User: The target is a YegS/DAGK C-terminal domain-containing protein from Actinomycetota.

Target sequence: MTIRKGEPWGSVGPLPPATVRVRSDAEVRGVIAAARAAGTAPPPVALLGGSLMRAVGGTGDERRLDGEVAILPVDVVRVELDDLETWCVAHVVARRTWWRGELVAVMNAEFLGSWDVAPRGHPNDGRVDVVEVDATMSVRDRWRARGRLPSGTHVPHPAIRVRQRDTFERSFDRPMSIRVDGVDAGVSRRLRCVVEPDALVVCV

Starting nanobody, numbered sequentially: EVQLQASGGGLVQAGGSLRLSCAASRSLSDFLAMGWYRQAPGKQRELVASISRGGKLNYPDSVKGRFAISRDNAENTVYLQMNSLKPEDTAVYYCNTLDDNGFMFWGQGTQVTVSS

Here is the predicted structure of the unmutated complex.
């Protein structure tokens, strides 16, 4: 089941049994990967940090988990690289550098740190926001876009495309540096992202 | 960087057996889990067997009782013993590992063909 931004979502109740407490997007990914390798469904996760937590309105205050919590289904993104497969709950970034070459950000969550990279993003609409920066975008224009990222006003720009997809695939002319949920995943010439709807239950 | 070398595939008649091997470039204790997957033409890659760091085994119903995963930590090698093979087991078989970061690394496949 997928939900558009602004629609009622999830439920409220006590923290589900066997919920795992996590403090980063990378820890969420670890829980998912371990479950998938074991052939089981991932347990619910309580979010105490990360971009996914911020996207669903979490505060990171562990004391709030002692009462009623929001219990939300979210999408997970399967990520395929040259020799590596993993999962992403928040964002994948493929780039040469921030300032030169093409850059692709695949966003399941609206924010990358303090930056509102995907202002229309939602972690349960069955889609990711794909933000692409053209290799020809000047250093000056990139500097200006960086100044606008906290408010999400870096778009529109002729060198920046934003598209919503349930599957995204690129082959790059050169190896790109890849980060998945902020963790270095090495370099890859290939990036394929496939949305897995309602693959995880999160609590905030 | 993880390198995985799978071997032992080939042609076998239905009812026969094969043993696949997967040599890892690093200690098997470095991984949370190791597994075997297969992909038949036109089909999605599917799990065939997995073994966790702690030794927990997992098999789908389609191969349970016929296939057995094992490992040799001294040789950094994971095995798949396949018995009572059927034509529907024909596929390319891949081994993989899962590291602590949640990254799954894949080896090159080895072809298994089961003739009727």
């Amino acid at each position: 089941m997928t939900i558009r931004k602004g629609e009622p979502w999830g439920s409220v109740g006590p923290l589900p049994p066997a919920t795992v407490r996590v403090r980063s997007d990378a820890e969420v990914r670890g829980v998912i990967a371990a479950a998938r390798a074991a052939g089981t469904a991932p347990p619910p996760v309580a979010l105490l940090g990360g971009s996914l937590m911020r996207a669903v309105g979490g505060t990171g205050d562990e004391r709030r988990l002692d009462g009623e919590v929001a219990i939300l289904p979210v999408d997970v993104v399967r990520v395929e690289l040259d020799d590596l497969e993993t999962w992403c709950v928040a964002h994948v970034v493929a780039r040469r550098t921030w300032w030169r070459g093409e850059l692709v950000a695949v966003m399941n969550a609206e924010f990358l740190g303090s930056w509102d990279v995907a202002p229309r993003g939602h972690p349960n609409d069955g889609r990711v926001d794909v933000v692409e920066v053209d290799a020809t975008m000047s250093v000056r224009d990139r500097w200006r876009a960086r100044g606008r990222l906290p408010s999400g006003t870096h778009v529109p720009h002729p060198a920046i495309r934003v598209r919503q997809r349930d599957t995204f695939e690129r082959s790059f002319d050169r190896p790109m540096s890849i980060r998945v949920d902020g963790v270095d995943a090495g370099v890859s010439r290939r990036l394929r992202c496939v949305v897995e709807p309602d693959a995880l239950v999160v609590c905030v | 960087e993880v390198q995985l070398q799978a071997s032992g595939g080939g042609l076998v008649q239905a009812g026969g057996s094969l043993r696949l091997s997967c040599a890892a470039s690093r200690s098997l204790s470095d991984f949370l889990a190791m597994g075997w997957y297969r992909q038949a033409p036109g089909k999605q890659r599917e799990l065939v067997a997995s073994i966790s760091r702690g030794g927990k085994l997992n098999y789908p119903d389609s191969v349970k009782g016929r296939f057995a995963i094992s490992r040799d930590n001294a040789e950094n090698t994971v095995y798949l013993q396949m018995n009572s093979l059927k034509p529907e087991d024909t596929a390319v078989y891949y081994c993989n590992t899962l590291d602590d970061n949640g990254f799954m690394f894949w080896g090159q496949g080895t072809q298994v063909t089961v003739s009727s």

Advisor: All structures and binding effects here are computed rather than measured, so they may be mistaken.

User: The first step is F103V+F105Y, in the binder's CDR3. Phe103 lies against target Arg29, Leu84, Thr86, Val183, Asp184 and Ala185, and Phe105 against target Leu84. What happens?

Advisor: The calculation strongly disfavors the pair and finds no reliable binding pose. Valine is probably too short to fill Phe103's site, though the added hydroxyl at 105 may also matter.

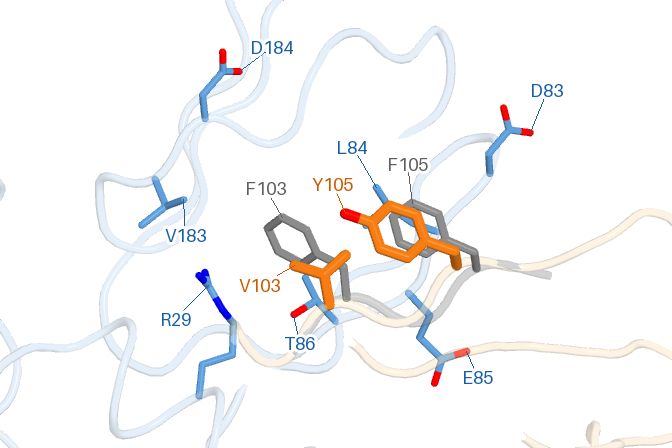
F103V+F105Y near target Arg29, Leu84 and Thr86, with old side chains gray, new ones orange and target residues blue. In every panel, a dashed line is a polar contact in that particular model; some don't hold up in repeat predictions, and the text doesn't count them.

User: What about N101G+F103Y+F105Y? Both phenylalanines change again, along with binder Asn101, whose backbone hydrogen-bonds to target Arg29.

Advisor: This is expected to reduce affinity sharply, and the pose is again uncertain. Glycine may loosen the loop, while the tyrosines bring hydroxyls into partly nonpolar surroundings.

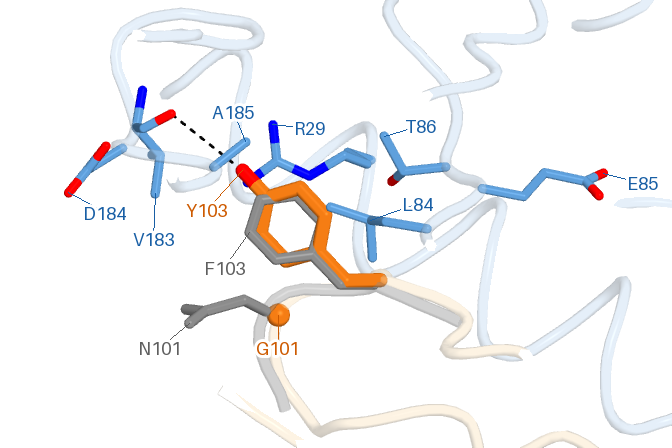
F103Y and N101G near target Arg29, Thr86 and Val183.

User: How does L98I+D100S fare? In CDR3, Leu98 touches target Ala33, and Asp100 has no consistent contact.

Advisor: It is favored by the calculation and becomes the parent sequence. Ile98 reaches target Ala33 and Ala34, and Ser100 grazes target Ala26. Binder Phe103 adds target Val180, while binder Trp106 loses its backbone hydrogen bond with target Asp83. Wider helix contact or removal of a charge could explain the gain.

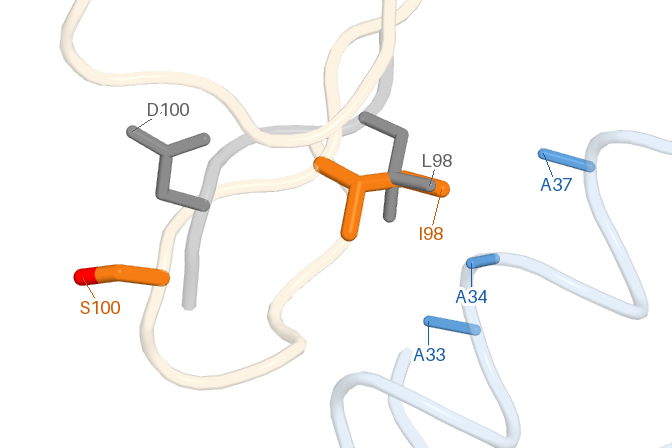
L98I+D100S near target Ala33, Ala34 and Ala37.

User: Now A33Y+I98L+M104F. The binder's Ala33, in CDR1, has no regular contact, and Ile98 meets target Ala33 and Ala34. Met104 rests on target Glu85 and Trp87, pairing backbones with Glu85.

Advisor: These mutations are expected to enhance affinity and are carried forward. Tyr33 covers target Ala34, Ala37 and Ala38. Phe104 keeps methionine's contacts and adds target Ala33, Arg36 and Ala37, while Leu98 retains only target Ala33. Elsewhere, binder Ser50 hydrogen-bonds to target Ala37's backbone, binder Asn58 meets target Ala38, and binder Phe103 trades target Val180 for Asp184. Alanines leave this helix face open, so broad rings plausibly cover it well.

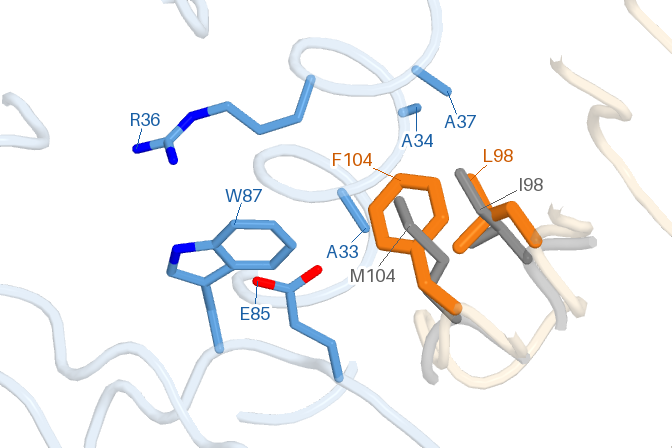
M104F and I98L near target Ala33, Arg36, Ala37 and Trp87.

User: And L98F+N101D+F105W? Binder Leu98 touches target Ala33, Asn101 contacts target Arg29 and Val183, and Phe105 leans on target Leu84.

Advisor: Predicted affinity falls steeply, with no dependable pose. The larger rings may crowd the interface, or the new charge may sit poorly near target Val183.

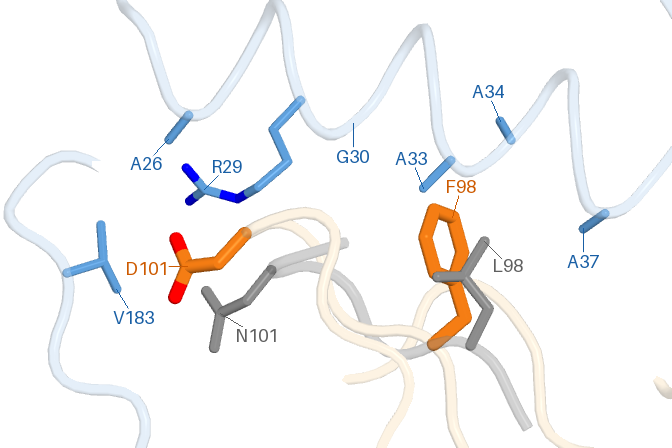
N101D and L98F near target Arg29, Ala33 and Val183.

User: Consider Y33F+F103D+F104L. Binder Tyr33 covers the helix alanines, Phe103 sits between target Arg29 and the strands, and Phe104 spans the helix, Glu85 and Trp87.

Advisor: The set is heavily disfavored by the calculation, which cannot place the binder with confidence. Aspartate at 103 is a likely liability, putting a negative charge near target Leu84 and Asp184, and leucine at 104 offers less surface.

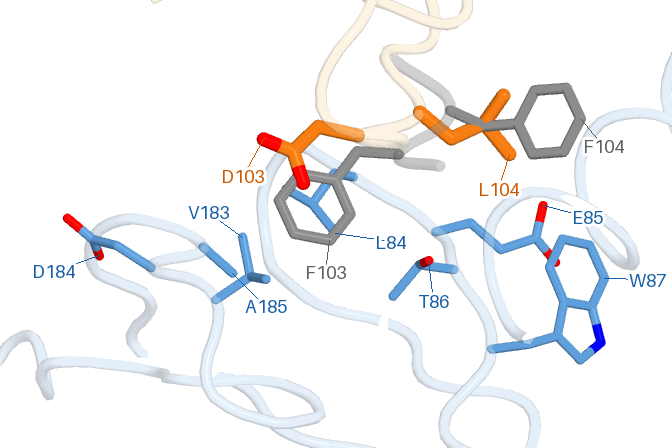
F104L and F103D overlaid on the parent's pose, near target Leu84, Trp87 and Asp184.

User: What does Y33F+N101Y do? Binder Tyr33 touches target Ala34, Ala37 and Ala38, and Asn101 meets target Arg29 and Val183.

Advisor: It is expected to reduce affinity greatly. Both positions keep their contacts, and binder Asn58 even gains a hydrogen bond to target Ala38's backbone, so the contacts don't explain the loss.

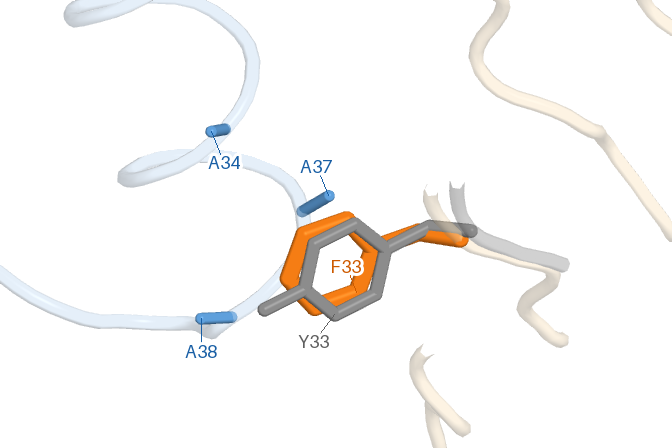
Y33F beside target Ala34, Ala37 and Ala38.

User: Next is Y33Q+G102A+F105Y. Binder Tyr33 lies on the helix, Gly102's backbone hydrogen-bonds to target Thr86, and Phe105 touches target Leu84.

Advisor: The calculation disfavors this by a wide margin. Gln33 hydrogen-bonds to target Ala37's backbone but leaves Ala34 and Ala38, and binder Ser50 and Asn58 lose their helix contacts. Tyr105 stays on target Leu84. Ala102 keeps the backbone bond and touches target Arg29, which binder Phe103 loses. Reduced helix coverage and crowding at 102 may both contribute.

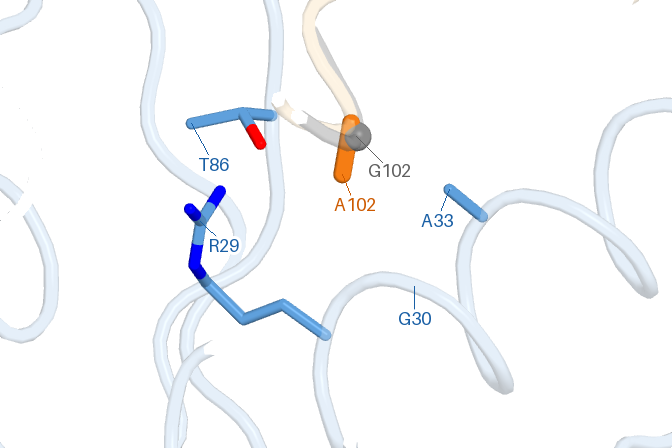
G102A near target Arg29, Gly30 and Thr86.

User: How about Y33W+S50Q+F105R? Besides binder Tyr33 on the helix and Phe105 on target Leu84, this changes CDR2's Ser50, which hydrogen-bonds to target Ala37's backbone.

Advisor: A large drop in affinity is expected. Trp33 has no lasting contact, Gln50 only brushes target Ala37 and Ala38, and Arg105 stays on target Leu84. Binder Asn58, Phe103 and Phe104 lose target Ala38, Asp184 and Arg36, respectively. The bulkier residues may hold the binder off the helix.

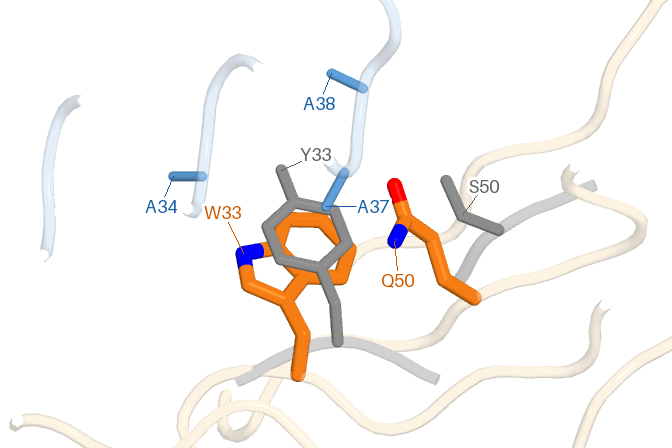
Y33W and S50Q near target Ala34, Ala37 and Ala38.

User: What of F103L+F104M? The binder's rings reach target Arg29 and the strands from 103, and the helix, Glu85 and Trp87 from 104.

Advisor: This is strongly disfavored by the calculation. Leu103 loses target Arg29, Val183 and Asp184, and Met104 loses target Ala33 and Arg36, although binder Asn58 gains a hydrogen bond to target Ala38's backbone. Hydrophobicity alone seems insufficient without the rings' breadth.

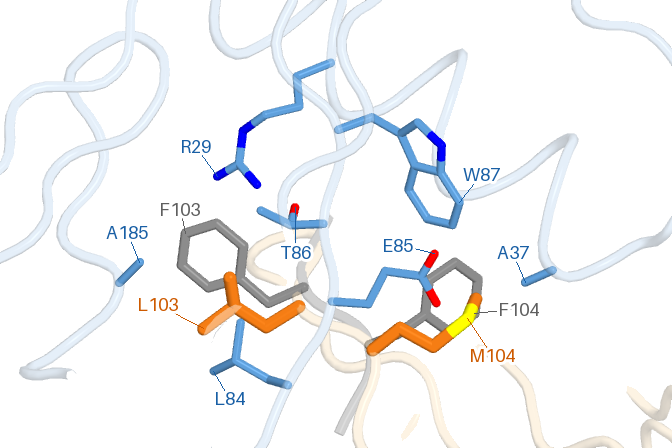
F103L+F104M near target Arg29, Leu84, Thr86 and Trp87.

User: Take M34L+D99N. Neither binder Met34, in CDR1, nor Asp99, in CDR3, touches the target consistently.

Advisor: The calculation favors the pair, giving a new parent sequence. Leu34 and Asn99 make no regular contact either, so the interface doesn't explain it. Better internal packing or one less negative charge might help indirectly.

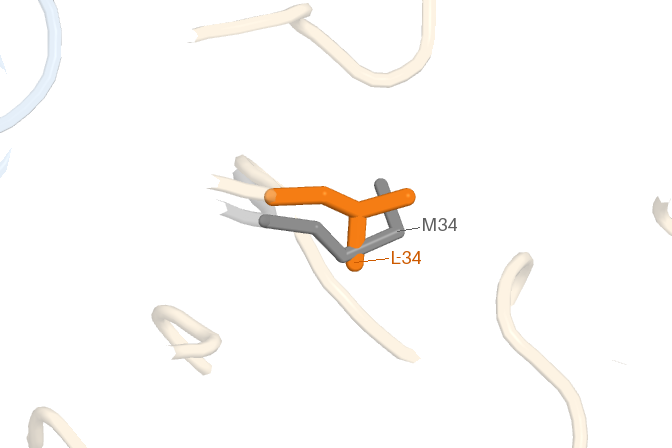
M34L, with no target residue close enough to be drawn.

User: And G102Q+F103Y? Binder Gly102 bonds through its backbone to target Thr86, and Phe103 fills the site by target Arg29 and Val183.

Advisor: Affinity is expected to be much reduced. Yet Tyr103 keeps the ring's contacts and adds hydrogen bonds to the backbones of target Val183 and Asp184. Gln102 keeps its bond and touches target Gly30, and binder Phe105 reaches target Asp83. The added contacts don't explain the result, though strain at 102 or the cost of burying a hydroxyl might.

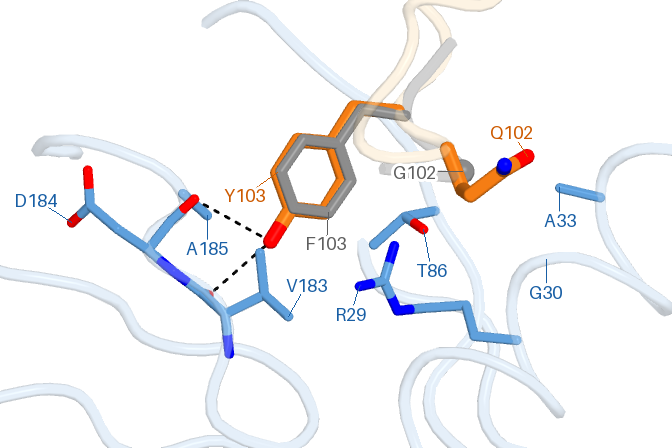
F103Y and G102Q near target Gly30, Val183 and Asp184.

User: What follows from F103V+F104N+F105W? These binder phenylalanines together cover target Leu84 through Trp87 and part of the helix.

Advisor: The calculation strongly disfavors it and yields no trustworthy pose. Shrinking 103 and making 104 small and polar probably removes much of the nonpolar interface. Tryptophan's share is unclear.

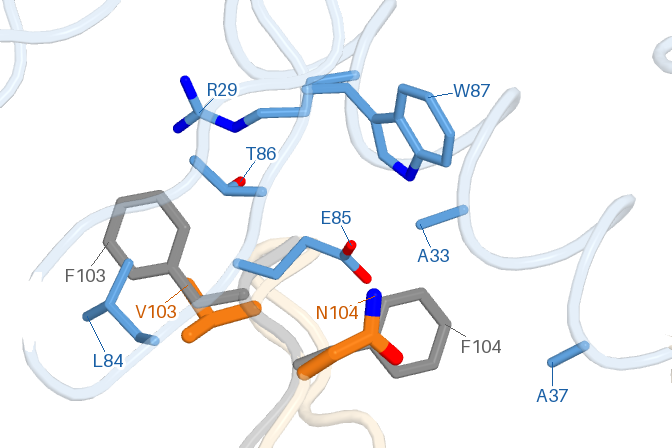
F103V and F104N near target Arg29, Glu85 and Trp87.

User: Then F103L+F105M? Both binder phenylalanines touch target Leu84, and Phe103 extends to Arg29, Thr86 and Val183 through Ala185.

Advisor: It is expected to reduce affinity, though less severely than the other losses so far. Met105 stays on target Leu84, but Leu103 holds only target Leu84 and Thr86, again suggesting that leucine underfills the site.

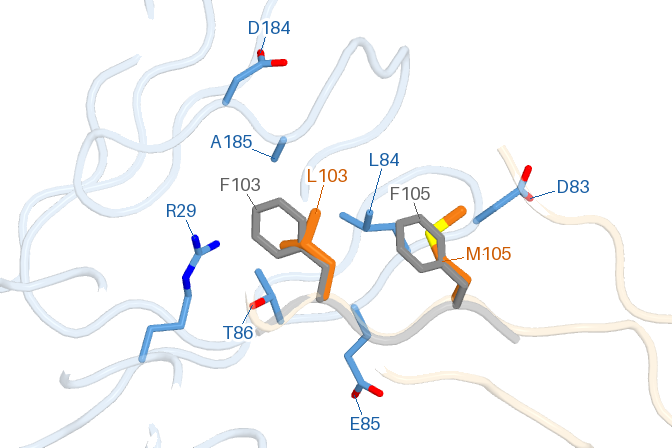
F103L+F105M near target Arg29, Leu84 and Thr86.

User: How does N58W+G102R compare? CDR2's Asn58 touches target Ala38, and binder Gly102 has its backbone bond to target Thr86.

Advisor: It is sharply disfavored by the calculation. Trp58 reaches target Ala38 and Gly39, while Arg102 touches target Gly30 and hydrogen-bonds through its backbone to target Arg29 and Thr86. Lost contacts are not the explanation, but position 102 may lack room for a side chain, especially a positive one near Arg29.

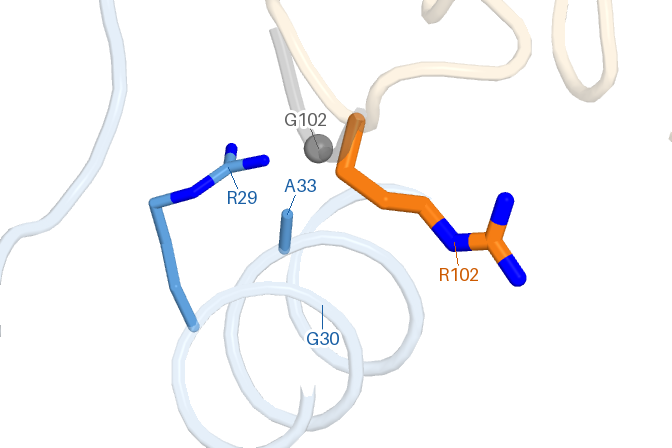
G102R near target Arg29, Gly30 and Ala33.

User: What about S50R+G102L? Binder Ser50 hydrogen-bonds to target Ala37, and Gly102 to target Thr86.

Advisor: Expected affinity drops greatly, and no convincing pose emerges. Both small residues sit close to the target, so either enlargement could obstruct the fit.

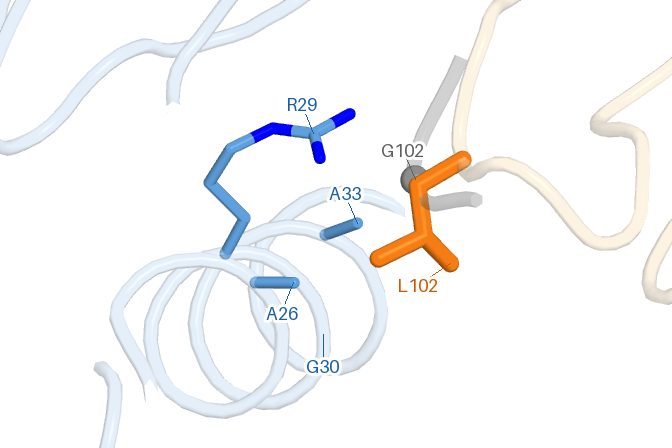
G102L near target Ala26, Arg29, Gly30 and Ala33.

User: Now Y33F+F104R. Binder Tyr33 covers the helix alanines, and Phe104 touches target Ala33, Arg36, Ala37, Glu85 and Trp87.

Advisor: The calculation heavily disfavors it. Phe33 keeps its contacts, and binder Asn58 gains a hydrogen bond to target Ala38's backbone. Arg104 holds target Glu85 and Trp87 but leaves the helix, perhaps repelled by target Arg36. Y33F also appears in other large losses, so the missing hydroxyl may contribute.

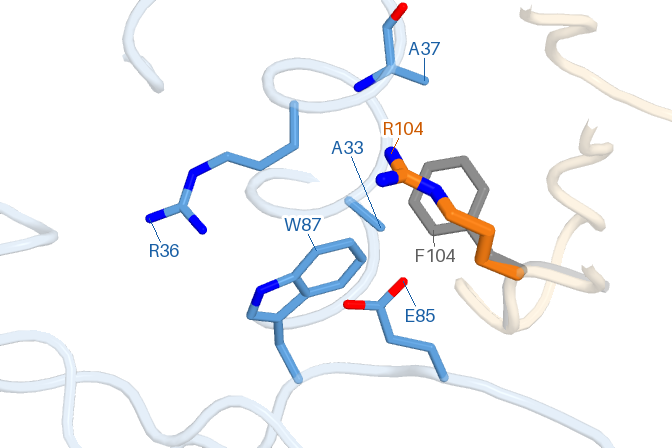
F104R near target Arg36, Glu85 and Trp87.

User: And S50D+F105Y? Binder Ser50 bonds to target Ala37's backbone, and Phe105 rests on target Leu84.

Advisor: This is expected to reduce affinity substantially. Tyr105 keeps its contact, but Asp50 only skims target Ala37, and binder Asn58 and Phe104 lose target Ala38 and Ala33, respectively. Aspartate normally cannot donate a hydrogen bond to a backbone carbonyl, which may loosen the hold on the helix.

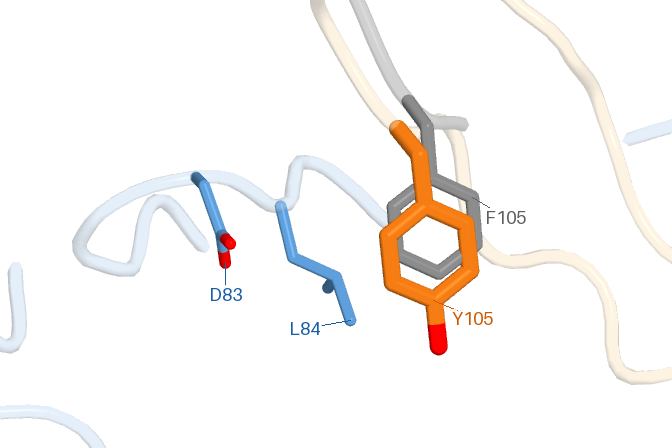
F105Y near target Asp83 and Leu84.

User: Which design is best overall, and what does this target want?

Advisor: The best is the parent sequence formed by M34L+D99N, carrying A33Y+M34L+D99N+D100S+M104F relative to the start. The calculation favors it greatly over the starting nanobody and models its interface confidently, although binder Glu1 lies near the like-charged target Asp83.

Final sequence: EVQLQASGGGLVQAGGSLRLSCAASRSLSDFLYLGWYRQAPGKQRELVASISRGGKLNYPDSVKGRFAISRDNAENTVYLQMNSLKPEDTAVYYCNTLNSNGFFFWGQGTQVTVSS

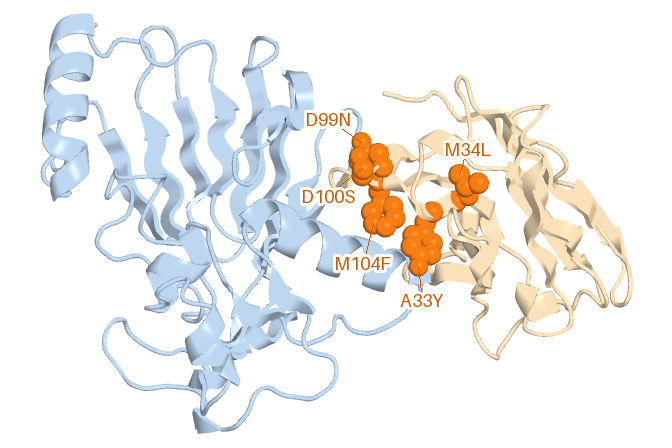
The final complex, with the target pale blue, the binder pale orange and side chains that differ from the start as orange spheres.

The predictions favor a binder that grips both the target's alanine-rich helix and the stretch from Leu84 to Trp87. CDR3 carries most of this interface. Phe103 fills the site by target Arg29, Thr86 and Val183, Phe104 bridges the helix and target Trp87 while pairing backbones with Glu85, and Phe105 covers target Leu84. Framework Trp106 hydrogen-bonds to target Glu85, and the backbones of binder Asn101 and Gly102 bond to target Arg29 and Thr86.

On the helix, the predictions favor binder Tyr33's broad ring, an aliphatic residue at 98 and a small hydrogen-bond donor at 50, with Asn58 alongside. Neutral residues at binder 99 and 100 accompany gains.

Because mutations always come in combination, each preference is an inference. Still, the predictions argue against adding a side chain at binder 102, replacing the phenylalanines at 103 to 105, swapping Tyr33 or Asn101, or putting bulk or charge at 50, even when the change adds contacts.